Biochemist: What surface does the binder cover? The target is a flavodoxin family protein from Macrococcus brunensis, with this sequence: MSTLVILAHPNMKESIVNHLWKRELEQENIYVHDLYETYPDEKLDVMHEQKLIEQHDTIVFQFPFYWYSSPPLLKKWLDEVLEEGWAHGSRFSLEGKKIALAISIGDKQYNYEKTGKVTFSLDELISPYIATAIYIKAHYAGYHAMFNVASATENQITADAKELAAFIKSL

The starting nanobody, numbered sequentially rather than by an antibody scheme, is: QVQLVESGGGLVQAGGSLRLSCAASGITVSDADMAWYRQDPGKQRALVARILRDGSISYDDSVKGRFTISRDNAKNTVHLQMNSLKPEDTAVYYCNAKDPDIAKMYWGQGTQVTVSS

Co-folded model of the target and the binder:
């Protein structure tokens, strides 16, 4: 039961939530693979990433919700690492693995309702990640989200980080 | 089996120096990202200094210019030279090794550093 967290945040110094999430996960011996730290030139080593995936049973994508999606390097990771012949097509190297999301969201949860300003639920907006998991024959295992992070106190973030760790350990 | 064993902690007067050592077995220090963390009472472990396997070094801002991380490949050991110590440097210091090829990390048992005023 090994978990790999793939973190994509382009500026960790500006994210209290993703910083404290990473710190809590590492305190609990969950490895956080920081994409922007690993690839400051944003040039992915596809074979390295594929080897890491092969060695873990559960993959968690951790990212801030930017324009209802992920930062660019996570999208690039999906486009390049999930190659035909490895992730789909003639081979399904992620078959049977669990995929989950850890998402930090600046806005209030109320706005992600049909009557709210966003009009779409978070469940609807993350459907591309769910579709990706299905296509590569992985098991989508759900998400952990923290809303309203722009206004959150350090105590609230620390408590949420423990909930994230518990969510990951339950997978 | 990877083991990390810290030594060199103790009691020292403010302005003094200590040299922490982390002896590694089961992992080669030149093939891993090595780091020193500190843990204050009641708080989480925080990064102090890091030396990546490519030789890149980084420090927490509070220790820049006072602490030096180094690697002795022949002895498979990582050191933290701690100069100009302050009472706020009092903490348990942990050695950490991250193997980026398999995404595993390892911790030592920690060594107490106490800086008296």

Structural biologist: It covers parts of several helices and the loop containing target Tyr31. The binder's framework residues Gln44, Arg45 and Trp107 hydrogen-bond along the target stretch from Arg23 to Asn29. Its Arg50 and Lys98 form salt bridges with target Glu37 and Glu26, and its CDR3 loop lies over Tyr31. All structures and binding changes here are computed, not measured. Each mutant is compared with the template, the best design so far.

Biochemist: Take arginine in place of Pro100, a CDR3 residue that grazes target Tyr31, His48 and Leu52. Is this mutant predicted to bind more strongly?

Structural biologist: Yes, it appears to, and it becomes the template. Arg100 keeps those light contacts and reaches target Thr38. Binder Trp107 gains a hydrogen bond to the Glu26 backbone, Gln44 shifts its packing from Gln27 to Glu24, and Ile102 eases off Gln55. Removing proline's constraint may let the loop settle differently.

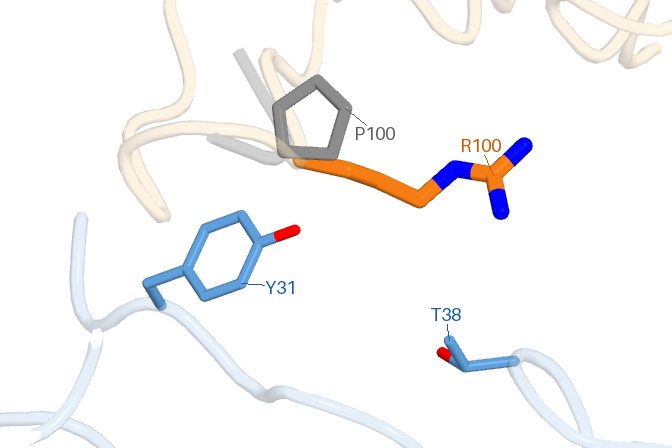
Arginine in place of Pro100 near target Tyr31 and Thr38, with the old side chain gray, the new one orange and target residues blue. Here and below, any dashes link polar atoms that lie close in one sampled model; the text counts only contacts that most of the models share.

Biochemist: What affinity change is expected with lysine in place of Arg100, valine in place of Ile102 and glycine in place of Ala103? Ile102 brushes target Leu52, Gln55 and His56, while Ala103 rests on Tyr31.

Structural biologist: A large predicted decrease. No reliable binding pose emerges, and the blame cannot be divided among the edits.

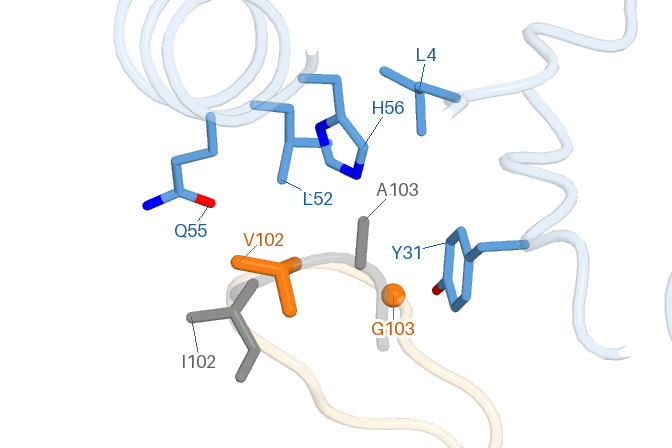
Glycine in place of Ala103 and valine in place of Ile102, overlaid on the template's pose near target Tyr31, Leu52, Gln55 and His56.

Biochemist: Would glycine in place of Asp101, which lightly touches target His48, Leu52 and Gln55, loosen the grip?

Structural biologist: Yes, the modelled grip loosens greatly, and the binder's placement becomes uncertain. Such faint contacts hardly explain that; perhaps aspartate helps shape CDR3.

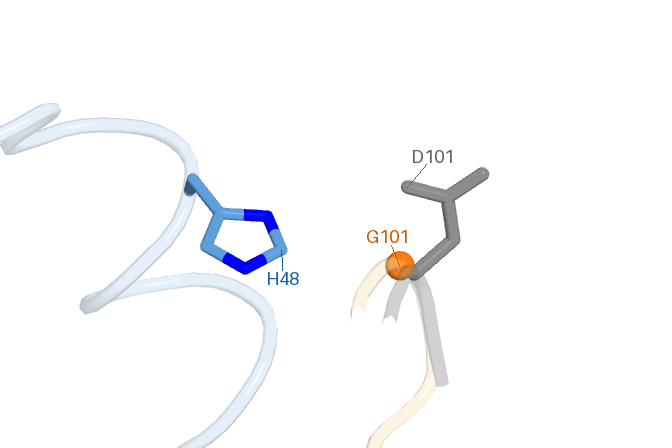
Glycine in place of Asp101 near target His48.

Biochemist: Met105 in CDR3 lies against target Glu26, Asn29, Ile30 and Tyr31. Is leucine in its place likely to strengthen binding?

Structural biologist: Yes, the prediction favors it, so it is carried forward. Leu105 keeps that packing except with Ile30. Binder Trp107 gains packing on Gln27 but loses its hydrogen bond to Asn29, and Arg50 no longer sits near the similarly charged target Lys22. A shorter, branched hydrophobic side chain may fit this shallow patch more neatly.

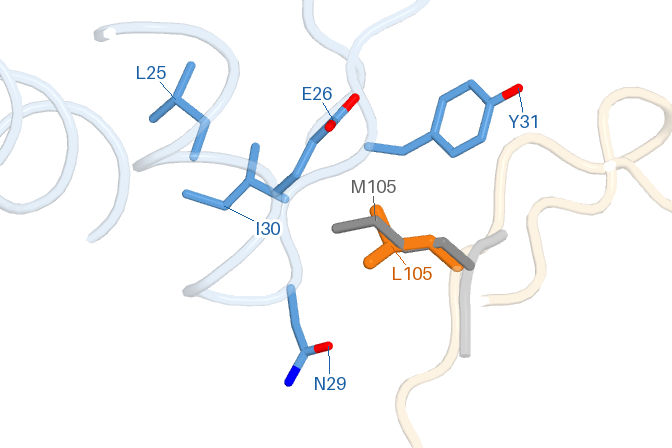
Leucine in place of Met105 beside target Glu26, Asn29, Ile30 and Tyr31.

Biochemist: Now glutamate in place of Asp99, with leucine in place of both Ile102 and Ala103. Asp99 skims target Tyr31, Ile102 still brushes Leu52, Gln55 and His56, and Ala103 presses on Tyr31 and Leu52. Is predicted binding stronger?

Structural biologist: No, it appears far weaker, with no dependable pose. Leucine could crowd the space alanine occupies, but that edit is not isolated.

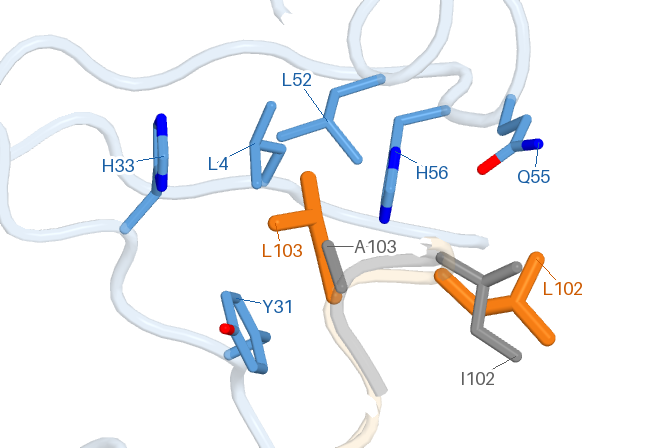
Leucine in place of Ala103 and Ile102, overlaid on the template's pose near target Tyr31, Leu52, Gln55 and His56.

Biochemist: And the expected affinity change for asparagine in place of Asp99, with its marginal contact to target Tyr31?

Structural biologist: A predicted increase, making this the template. Asn99 still only skims Tyr31, while binder Arg45 gains a backbone hydrogen bond to target Arg23. Shedding a negative charge may suit this glutamate-bearing surface, though the local contacts offer no explanation.

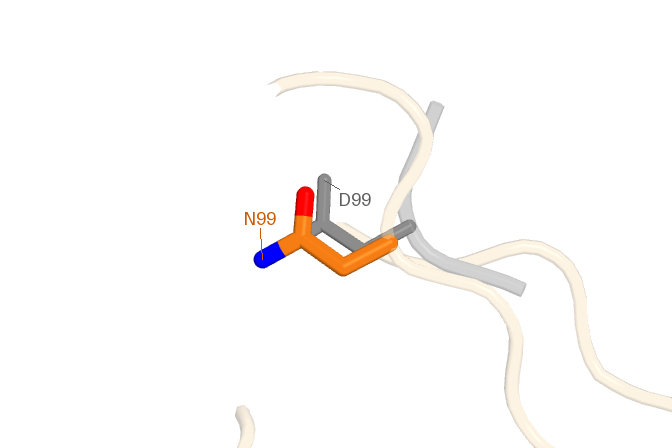
Asparagine in place of Asp99, with no target residue close enough to draw.

Biochemist: Lys104 in CDR3 just reaches target Ser2 and Tyr31. With isoleucine in its place, would the binder lose grip?

Structural biologist: Yes, the computed grip is much looser. The binder shifts position, and Ile104 makes no consistent target contact. The loss of lysine's slight contacts seems too little to account for this.

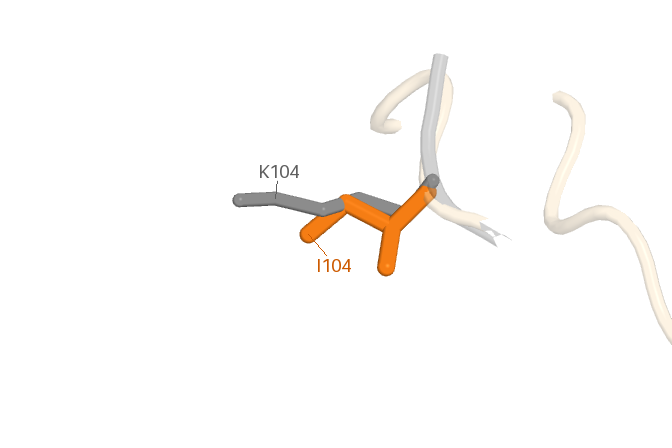
Isoleucine in place of Lys104, with the template overlaid on the mutant's pose and no target residue close enough to draw.

Biochemist: In this template, Ile102 packs against target Gln55. Is leucine in its place likely to strengthen binding?

Structural biologist: No, it is predicted to weaken it. Leu102 only grazes Leu52, Gln55 and His56. The two side chains are the same size, so isoleucine's branching near the backbone probably makes the better fit.

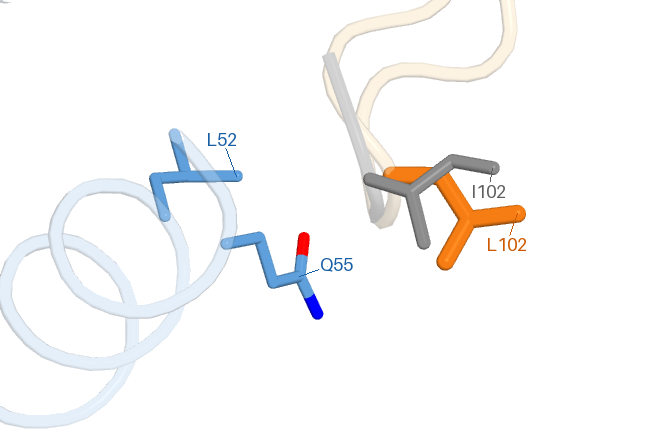
Leucine in place of Ile102 beside target Leu52 and Gln55.

Biochemist: Ala103 rests on target Tyr31 and makes a backbone hydrogen bond to His56. Is glycine in its place, on its own, predicted to bind more strongly?

Structural biologist: No, it appears to bind far more weakly, and its pose is unresolved. In this loop sequence, losing the methyl group may cost both packing and stiffness.

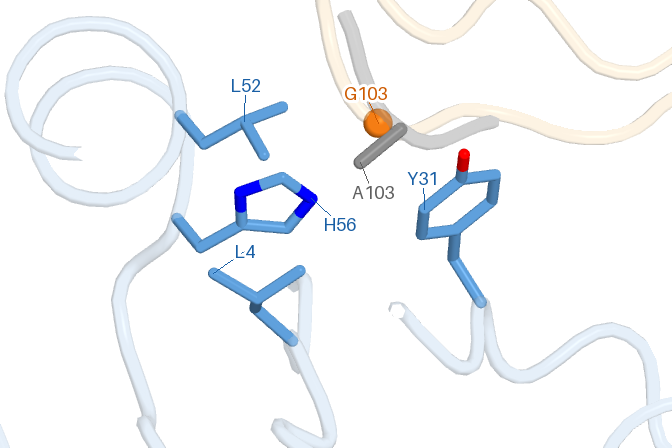
Glycine in place of Ala103 near target Leu4, Tyr31, Leu52 and His56.

Biochemist: What is expected for glycine in place of Asp101 on the current template? The aspartate still sits lightly against target His48, Leu52 and Gln55.

Structural biologist: A large decrease in predicted affinity, again without a trustworthy pose. The repeat supports a role for Asp101 in the loop's shape.

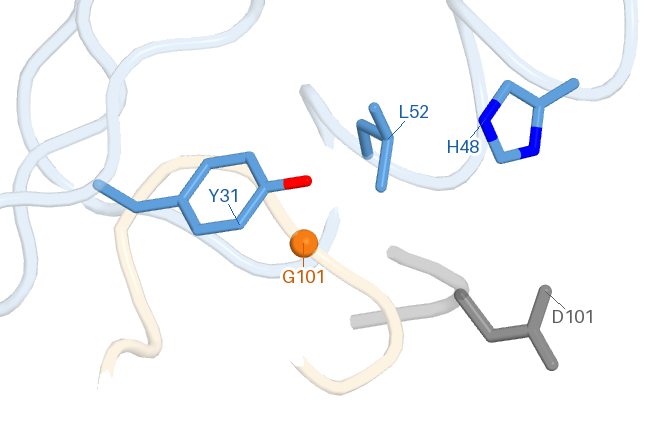
Glycine in place of Asp101, overlaid on the template's pose near target Tyr31, His48 and Leu52.

Biochemist: Suppose glycine in place of Asp101 comes with phenylalanine in place of Arg50 and asparagine in place of Tyr106. Arg50, in CDR2, pairs with target Glu37, while Tyr106 has no stable contact. Would the grip loosen?

Structural biologist: Yes, severely in the prediction, which cannot place the binder with confidence. Phenylalanine cannot form the salt bridge, but the glycine edit is damaging alone, so this says little about the other positions.

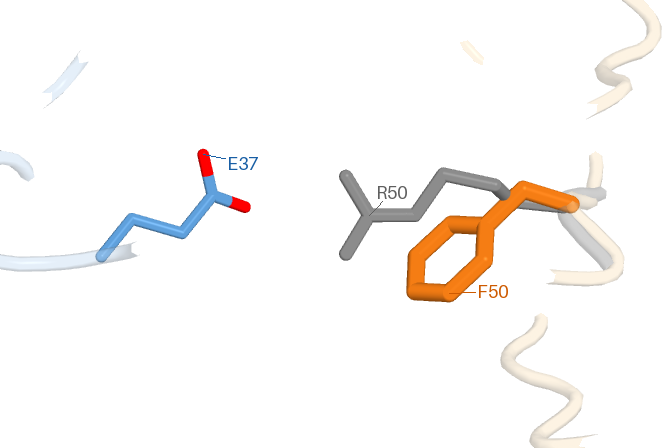
Phenylalanine in place of Arg50, overlaid on the template's pose near target Glu37.

Biochemist: Is phenylalanine in place of Ile102, against target Gln55, likely to strengthen binding?

Structural biologist: No, it is predicted to weaken it greatly, leaving the pose in doubt. A broad aromatic ring may fit poorly where isoleucine meets the helix.

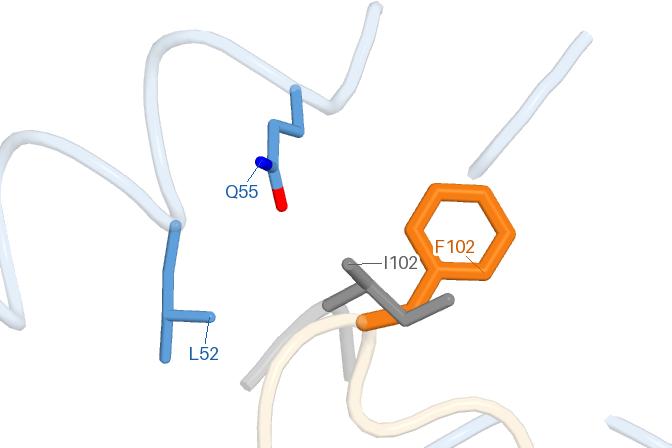
Phenylalanine in place of Ile102, overlaid on the template's pose near target Leu52 and Gln55.

Biochemist: Consider serine in place of Asp54, glycine in place of Ala103 and isoleucine in place of Lys104. Asp54, in CDR2, has no lasting target contact; Ala103 meets Tyr31 and His56, and Lys104 grazes Ser2 and Tyr31. Is predicted binding stronger?

Structural biologist: Yes, it appears stronger, and all three edits enter the template. Ser54 stays off the target, Gly103 keeps the backbone bond to His56 without the Tyr31 packing, and Ile104 brushes Tyr31. The contacts do not explain the gain. Both CDR3 edits fare badly alone, so perhaps glycine's flexibility accommodates the neighboring isoleucine, or Ser54 contributes indirectly. No single edit can take the credit.

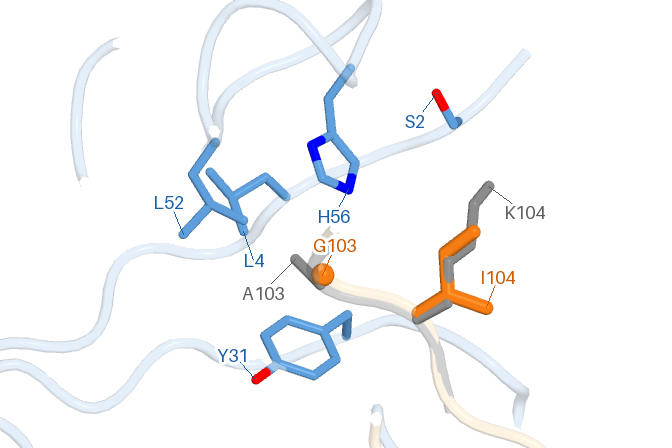
Glycine in place of Ala103 and isoleucine in place of Lys104 near target Ser2, Tyr31, Leu52 and His56.

Biochemist: What affinity change is expected for tyrosine in place of Ile104, which just touches target Tyr31?

Structural biologist: None to speak of in the prediction, so the template stays. Tyr104 packs against target Ser2 and His56 and hydrogen-bonds to Ser2 and the Gln55 backbone. Binder Ile102 and Leu105 also regain packing on Gln55 and Ile30. The cost of stripping water from these polar groups may offset the new contacts.

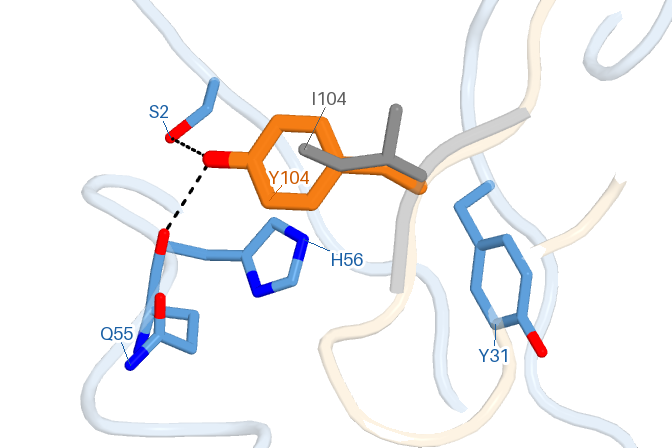
Tyrosine in place of Ile104 near target Ser2, Tyr31, Gln55 and His56.

Biochemist: Ile102 in the template lightly contacts target Leu52, Gln55 and His56. Would aspartate in its place cost grip?

Structural biologist: Yes, the modelled grip loosens sharply, with no convincing pose. A charge beside hydrophobic Leu52, and next to the binder's own Asp101, is plausibly unfavorable.

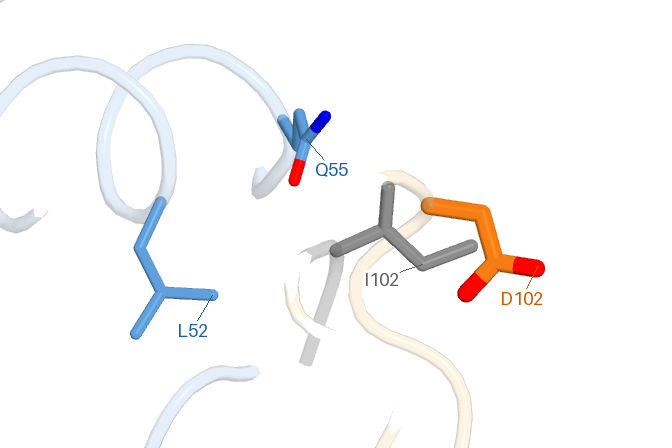
Aspartate in place of Ile102 near target Leu52 and Gln55.

Biochemist: Which design comes out best overall?

Structural biologist: The one carrying Ser54, Asn99, Arg100, Gly103, Ile104 and Leu105. It is predicted to bind far better than the start, with a confidently modelled interface. Its sequence is: QVQLVESGGGLVQAGGSLRLSCAASGITVSDADMAWYRQDPGKQRALVARILRSGSISYDDSVKGRFTISRDNAKNTVHLQMNSLKPEDTAVYYCNAKNRDIGILYWGQGTQVTVSS

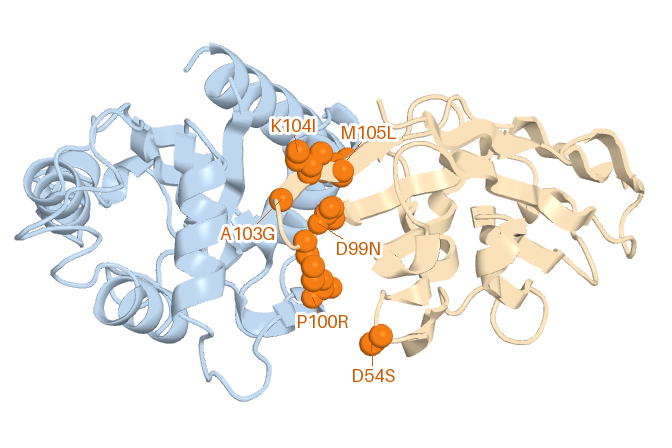
The final complex, with the target pale blue, the binder pale orange and side chains that differ from the start as orange spheres.

Biochemist: So what does this target want from a binder?

Structural biologist: The predictions favor polar framework residues, Gln44 and Arg45, bonding along the target helix from Leu20 to Gln27, with aromatic Trp107 against Glu26 and Gln27. Positive side chains at binder positions 50 and 98 pair with target Glu37 and Glu26. These contacts persist, though none is tested by a lone edit.

In CDR3, they favor compact, hydrophobic leucine at 105 against target Glu26, Asn29 and Tyr31, neutral asparagine at 99, and arginine over proline at 100. Arg100 and Gly103 make backbone hydrogen bonds to target His48 and His56, so loop shape probably matters as much as side-chain contact.

They disfavor glycine at 101, and leucine, phenylalanine or aspartate in place of Ile102. Gly103 and Ile104 are favored together, alongside Ser54, but neither should be introduced alone, and the extra contacts of tyrosine at 104 bring no predicted gain.